Q: The target is a YncE family protein from Bacillus cereus: MAYVTHQNTYNVSIIDTSTNMVTTTVTVGTQPSGVAITPDGSLAYVVNRISNNVSVIDTSTNMVTTTVTVGDGPRGVAITPDGLFAYVTNQYSNNVSVIDTSSNTVIATVLVDSRPAGIAIK

The starting binder is a nanobody, numbered sequentially: QVQLQESGGGLVQAGGSLRLSCAASGSTSSINAMGWYRQAPGKEREFVAGISSRGWTDYADSVKGRFTISRDNDTVYLQMNSLKPEDTAVYYCAADVQLPTVPPTIEIYWGQGTQVTVSS

Modelled complex:
């Protein structure tokens, strides 16, 4: 399954990768942008730019189970290879929110230089 | 628990201007963001402009430089300049509201919509 954010919307589309067809949509926050999936495939983290939060989707049900407030204008998200942490770039507050994926709470806020955008974690 | 009242739509000649307003009432302290979406006949509803509760704004590429979103307390405005026939649509105010649930979730509240018609 592939999870596709739609800029200019409030939805995520889910594509069945075996058929290449959209099977459903999931309502998230305003202006979804970044999306990342935990290594075990159990959770998807969708960044909502205008809402300043992250929707957490249970991939077995395709339902939003919680939202996590982050910094201003979040853009990108990446998850550590062990699946323990999600890092969200906050473009307008010039920092990165670190989310503990077991509790879905922000445990750290890391200052960076201006307007961070994309993020990847090795 | 949040109610949205739109006003300001109408018929205007291409190149003209309109100002939409949206007054929010009810549990407005739980609003994370407000914005405007539009839906033309036969098309999906699309984002136009948004303003976060912290005051920063964003716009669809198709309206940048022509439309301005602003906020005064719980009322949000959309100033639409240099209107084109392609801007013809029903414009909906929307509010992104944090629900007091455990775990916390969001609901999108919508106004009834206001028609904007731009004649060539």
């Amino acid at each position: 399954m592939a999870y596709v954010t739609h800029q200019n919307t409030y939805n995520v589309s889910i594509i069945d990768t075996s058929t290449n067809m959209v099977t459903t949509t999931v309502t998230v926050g305003t202006q979804p942008s970044g999306v990342a999936i935990t290594p075990d495939g159990s959770l998807a983290y969708v960044v909502n730019r205008i809402s300043n939060n992250v929707s957490v989707i249970d991939t077995s049900t395709n339902m939003v189970t919680t939202t996590v407030t982050v910094g201003d204008g979040p853009r990108g998200v990446a998850i550590t290879p062990d699946g323990l942490f999600a890092y969200v770039t906050n473009q307008y507050s010039n920092n990165v929110s670190v989310i503990d994926t077991s509790s879905n709470t922000v445990i750290a806020t890391v200052l960076v230089d201006s307007r961070p955008a994309g993020i990847a974690i090795k | 628990q949040v109610q949205l009242q739109e006003s300001g739509g109408g018929l205007v000649q291409a190149g003209g201007s309109l100002r939409l307003s949206c007054a929010a009432s009810g549990s407005t302290s739980s609003i994370n963001a407000m914005g405007w979406y539009r839906q033309a006949p036969g098309k999906e509803r699309e984002f136009v402009a948004g303003i976060s509760s912290r005051g920063w704004t964003d716009y669809a590429d198709s309206v940048k430089g022509r439309f301005t979103i602003s906020r005064d307390n719980d009322t949000v405005y959309l100033q639409m300049n240099s209107l084109k026939p392609e801007d013809t649509a029903v414009y909906y105010c929307a509010a992104d509201v944090q629900l007091p649930t455990v775990p916390p979730t969001i609901e999108i509240y919508w106004g009834q919509g206001t028609q904007v018609t731009v004649s060539s």

A: All structures and binding changes here are predicted, not measured.

Q: The first trial is G50N/P104K, in the binder's CDR2 and CDR3. The start has no reliable pose to show what either residue touches. Can I order this without losing binding?

A: Yes, binding should improve, and this becomes the working design. Asn50 rests on target Thr30 and Lys104 on target Thr66, though either mutation could be responsible.

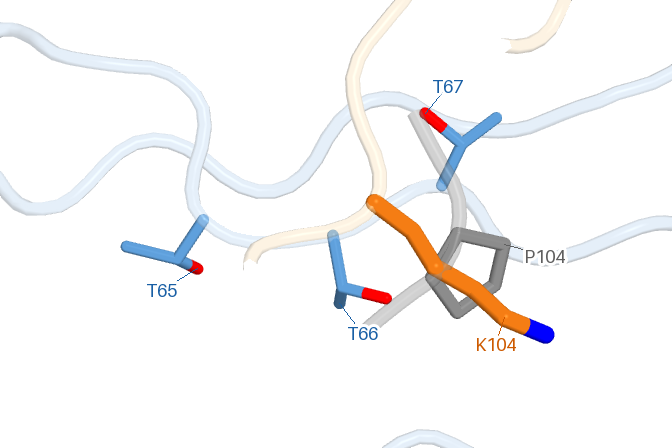
P104K beside target Thr65, Thr66 and Thr67, with the old side chain gray, the new orange and the target blue. Only one of the repeated predictions is pictured each time, with dashes for its possible hydrogen bonds; the text goes by what most predictions agree on, which may be fewer bonds.

Q: Binder Asp58 hydrogen-bonds to target Gln31, forms a salt bridge with Arg49 and touches Ile50. Lys104 meets target Thr66, and Ile108 meets Tyr10 and Thr27. How does D58E/K104G/I108L compare?

A: Predicted binding is worse. Glu58 keeps the same partners and Gly104 makes a backbone hydrogen bond with target Thr65, but Leu108 loses Thr27 and binder Thr105 leaves Val64. Poorer packing may be the cost.

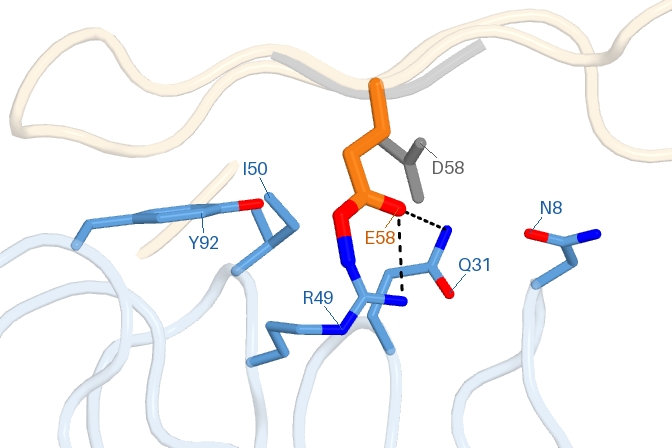
D58E with target Gln31, Arg49 and Ile50.

Q: Lys104 still rests on target Thr66, while Ile106 only grazes the region around Val28 and Thr67. Is K104R/I106T an upgrade?

A: No, a predicted downgrade. Arg104 merely skims target Val64 through Thr67, and Thr106 skims Thr27 and Val28. Losing the Thr66 packing may matter.

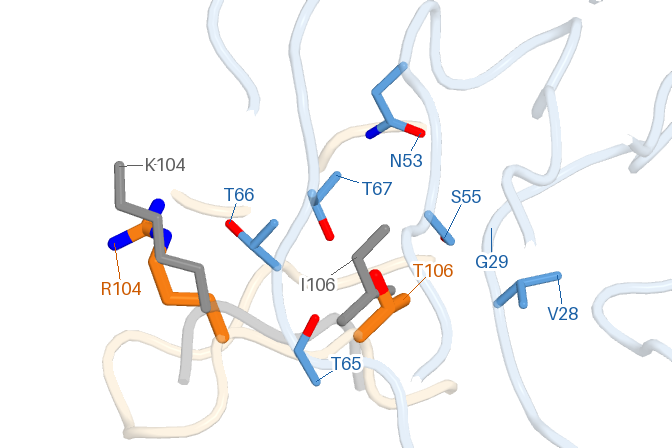
K104R/I106T near target Val28, Thr65, Thr66 and Thr67.

Q: In CDR3, Ala94 brushes target Tyr10 and Thr105 sits against Val64. Does A94W/T105W hold on more tightly?

A: Seemingly not; its predicted grip loosens sharply, with no reliable pose. Two large rings may not fit where small side chains sat.

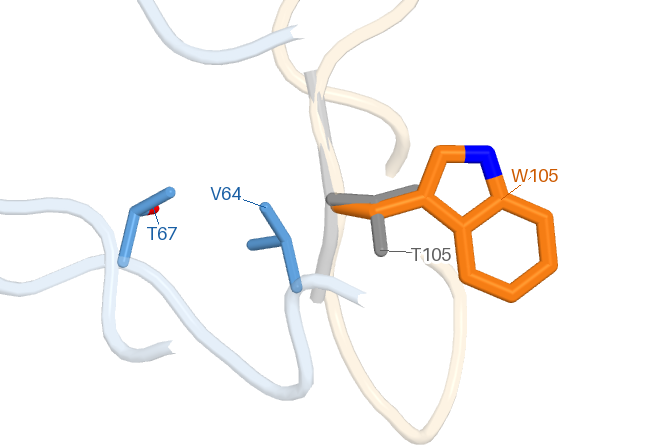
T105W with target Val64 and Thr67.

Q: Asn50 touches target Thr30, and CDR3's Asp96 hydrogen-bonds to Ser51 and to Thr30's side chain and backbone. Is my colleague right that N50R/D96Y binds more poorly?

A: Yes, far more poorly in the prediction, which finds no dependable pose. Both replacements are bulky, and tyrosine probably cannot reproduce the carboxylate's hydrogen bonds.

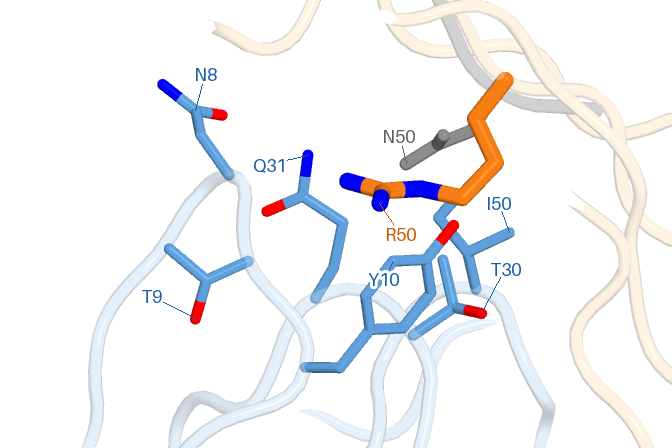
N50R laid onto the earlier pose, near target Tyr10, Thr30 and Gln31.

Q: Thr57 in CDR2 grazes target Ile50, and Asp96 holds Thr30 and Ser51. Is T57A/D96E safe to order?

A: Yes, binding should improve, and both mutations join the working design. Ala57 still only grazes the target. Glu96 keeps aspartate's bonds, adds one to target Asn53 and lies against Gly29, so its longer reach is the likely benefit.

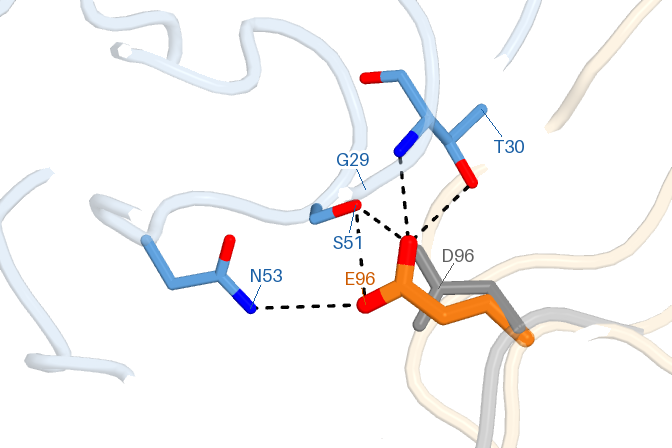
D96E with target Gly29, Thr30, Ser51 and Asn53.

Q: Asp58 pairs with target Arg49 and touches Ile50, while Glu96 bonds to Thr30, Ser51 and Asn53. How does binding compare after D58G/E96A?

A: It is predicted to be far worse, without a settled pose. Removing both carboxylates presumably strips away the main polar anchors.

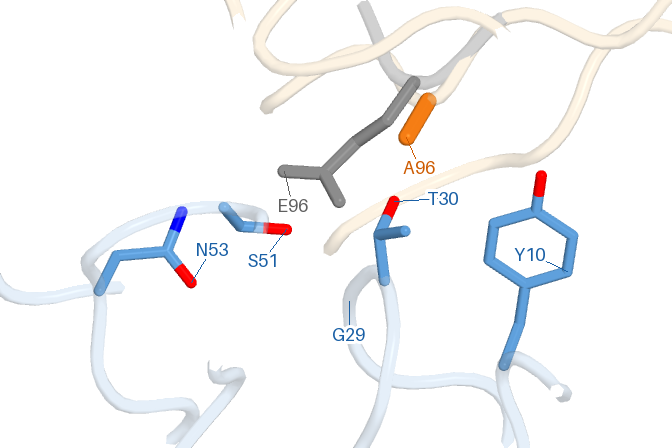
E96A laid onto the earlier pose, near target Thr30, Ser51 and Asn53.

Q: Is D58W/E96L, which replaces those same acids with hydrophobic residues, an upgrade?

A: No, a large predicted downgrade, again with no reliable pose. Nonpolar bulk apparently cannot substitute for a salt bridge and hydrogen bonds.

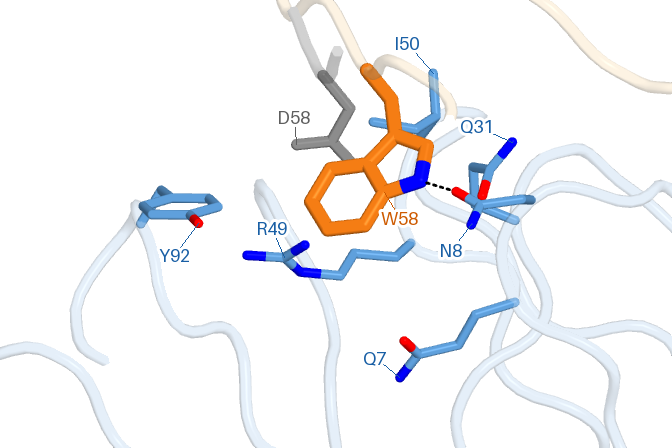
D58W near target Gln31, Arg49 and Ile50.

Q: Ser52 in CDR2 lies against target Ile50, and Ile106 now contacts Val28 and Thr67. Does S52G/I106V grip more tightly?

A: Seemingly yes, by the prediction, so it becomes the working design. Gly52 hardly reaches target Ile50, and Val106 keeps only Thr67. These reduced contacts do not explain the gain.

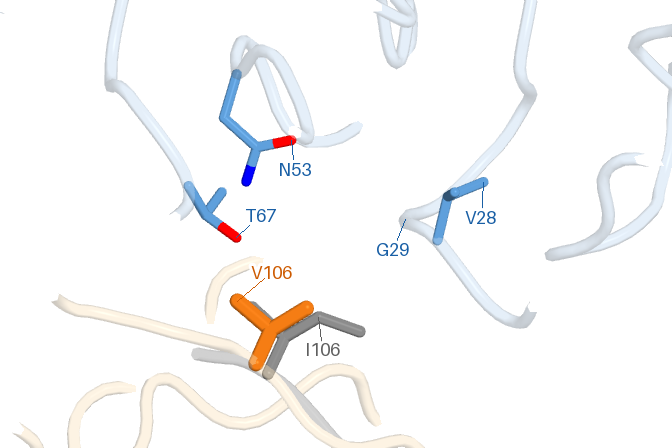
I106V with target Val28 and Thr67.

Q: Gly52 skims target Ile50, and CDR2's Arg54 forms a salt bridge with Asp72. My colleague expects G52A/R54Y to bind more poorly. Do you agree?

A: Yes, the prediction sides with your colleague. Ala52 meets target Ile50 and Tyr54 meets Asn52, but the salt bridge disappears and binder Asp58 loses packing against Gln31 and Ile50. The new contacts probably cannot repay those losses.

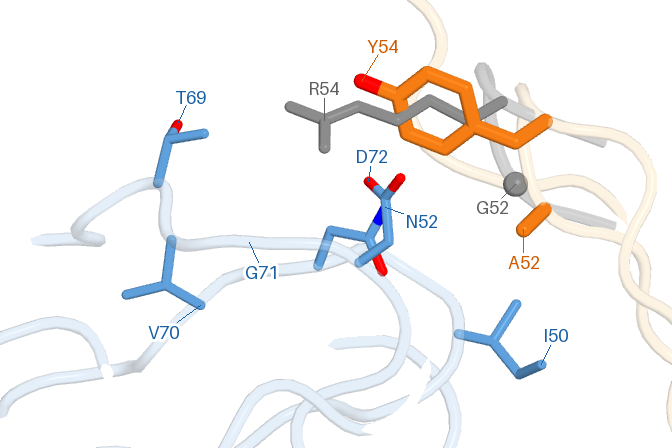
G52A/R54Y near target Ile50, Asn52 and Asp72.

Q: Asn50 rests on target Thr30 and Ile50, and Glu96 reaches Gly29, Thr30, Ser51 and Asn53. Can I order N50G/E96D without worry?

A: No, binding likely drops steeply. Gly50 only brushes target Ile50, Asp96 loses Gly29 and Asn53, and binder Pro103 and Lys104 let go of Thr66. Both shorter residues seem to fall short of their partners.

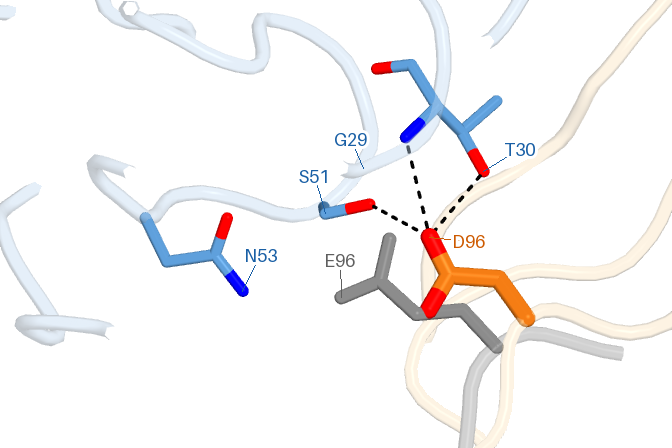
E96D with target Gly29, Thr30, Ser51 and Asn53.

Q: Thr28 in CDR1 and Val102 in CDR3 have no steady target contact, while Ala94 sits against target Tyr10. How does T28I/A94P/V102R compare?

A: It is predicted to bind better and becomes the working design. Pro94 stays on target Tyr10, and Ile28 and Arg102 make no lasting contact. Binder Tyr37 gains a hydrogen bond to target Asn8's backbone and Thr105 regains Val64, although Thr66 contacts are lost. Proline may stiffen the base of CDR3, but its effect is not isolated.

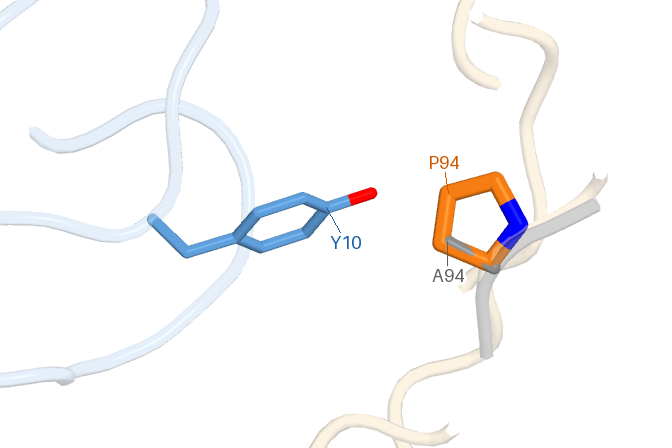
A94P beside target Tyr10.

Q: Arg54 pairs with target Asp72, Ala57 grazes Ile50 and Pro94 meets Tyr10. Is R54N/A57N/P94Y an upgrade?

A: No, a severe predicted downgrade, with no dependable pose. Asparagine cannot keep the salt bridge, and tyrosine may crowd the site beside target Tyr10.

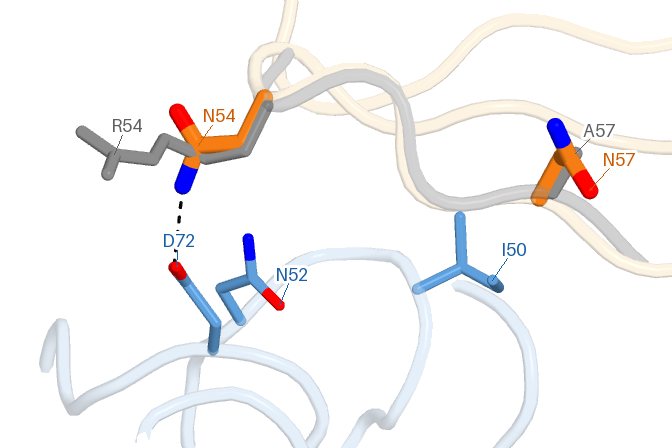
R54N/A57N near target Ile50, Asn52 and Asp72.

Q: Glu96 bonds to target Thr30, Ser51 and Asn53, and Lys104 now bonds backbone to backbone with Thr67. Does E96D/K104P hold on more tightly?

A: Seemingly not; the modelled grip loosens. Pro104 preserves the backbone bond, but Asp96 again misses target Asn53, and binder Thr105 leaves Val64 and Thr65. This fits a preference for glutamate's extra length.

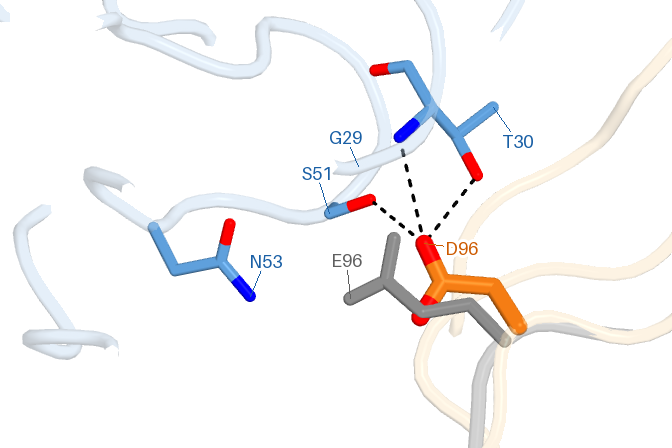
E96D near target Thr30, Ser51 and Asn53.

Q: Pro94 and Ile108 both lean on target Tyr10. Is it true, as my colleague thinks, that P94V/I108T binds more poorly?

A: Yes, predicted binding is far poorer, and no reliable pose emerges. Threonine offers the ring less nonpolar surface, and branched valine may fit badly.

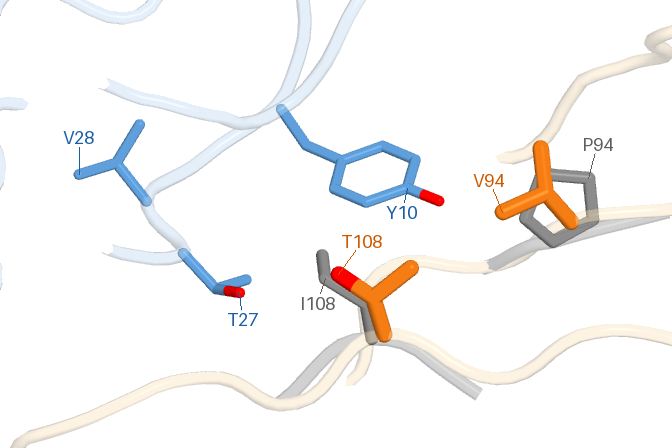
P94V/I108T near target Tyr10, Thr27 and Val28.

Q: Ala33 in CDR1 nestles against target Thr30 and Ser51, and Thr105 lies along Val64, Thr65 and Thr66. Can I safely order A33H/T105Y?

A: No, binding likely falls sharply, and the pose becomes uncertain. One or both rings are probably too large for these close contacts.

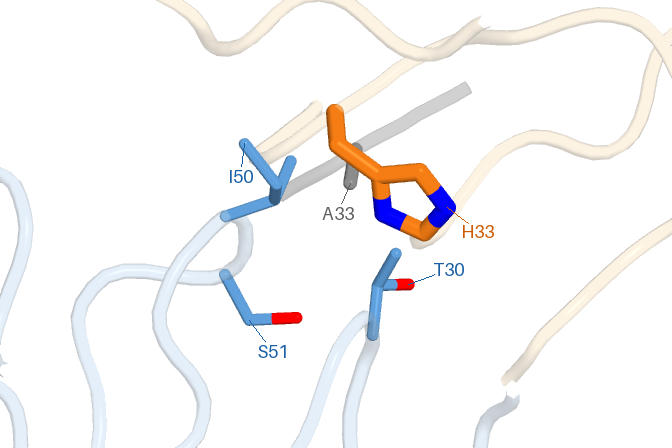
A33H with target Thr30, Ile50 and Ser51.

Q: Returning to Pro94 and Ile108, both against target Tyr10, how does P94Y/I108L compare with the working design?

A: It is predicted to bind far worse. Tyr94 trades target Tyr10 for a hydrogen bond to Thr30, and Leu108 touches Tyr10 and Thr27. Binder Ala33 loses target Ser51 and Thr105 loses Val64 and Thr65, suggesting that the larger residue displaces its neighbours.

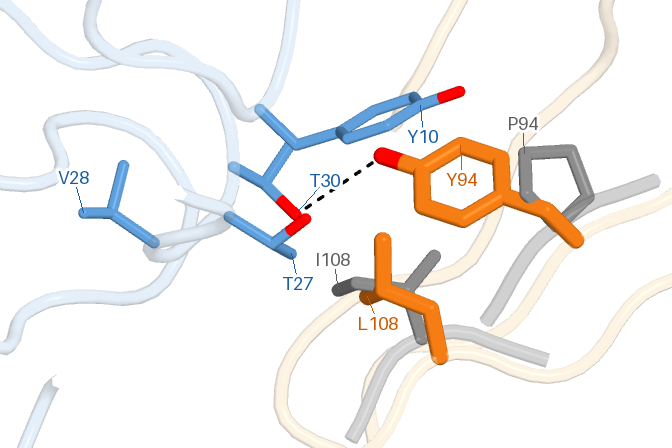
P94Y/I108L with target Tyr10, Thr27 and Thr30.

Q: Which design comes out best overall?

A: The one carrying T28I/G50N/S52G/T57A/A94P/D96E/V102R/P104K/I106V, with a confident modelled interface and far better predicted binding than the start: QVQLQESGGGLVQAGGSLRLSCAASGSISSINAMGWYRQAPGKEREFVANIGSRGWADYADSVKGRFTISRDNDTVYLQMNSLKPEDTAVYYCPAEVQLPTRPKTVEIYWGQGTQVTVSS

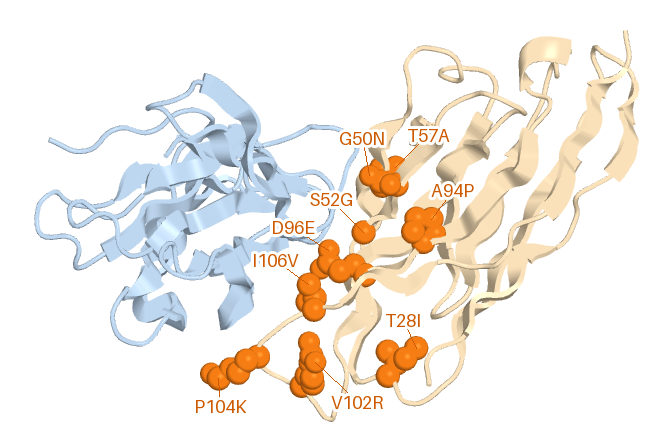
The final complex, with the target pale blue, the binder pale orange and side chains that differ from the start as orange spheres.

Q: What does this target want from a binder?

A: The predictions favor glutamate at binder position 96, long enough to bond target Thr30, Ser51 and Asn53, with Asn50 nearby on Thr30, Gln31 and Ile50. They also favor complementary charges: binder Asp58 for target Arg49, and Arg54 for Asp72, where binder Trp56 also packs.

Target Tyr10 is covered by the binder's compact Pro94, nonpolar Ile108 and framework aromatics Tyr37 and Trp110. Along the target strand from Val64 to Thr67, the favored arrangement is a backbone bond from binder position 104, followed by modest side chains, Thr105 and Val106.

The predictions argue against removing those charges, shortening Glu96, or placing large rings at binder positions 33, 94 and 105. Because the mutations always come in groups, each single-position preference remains an inference.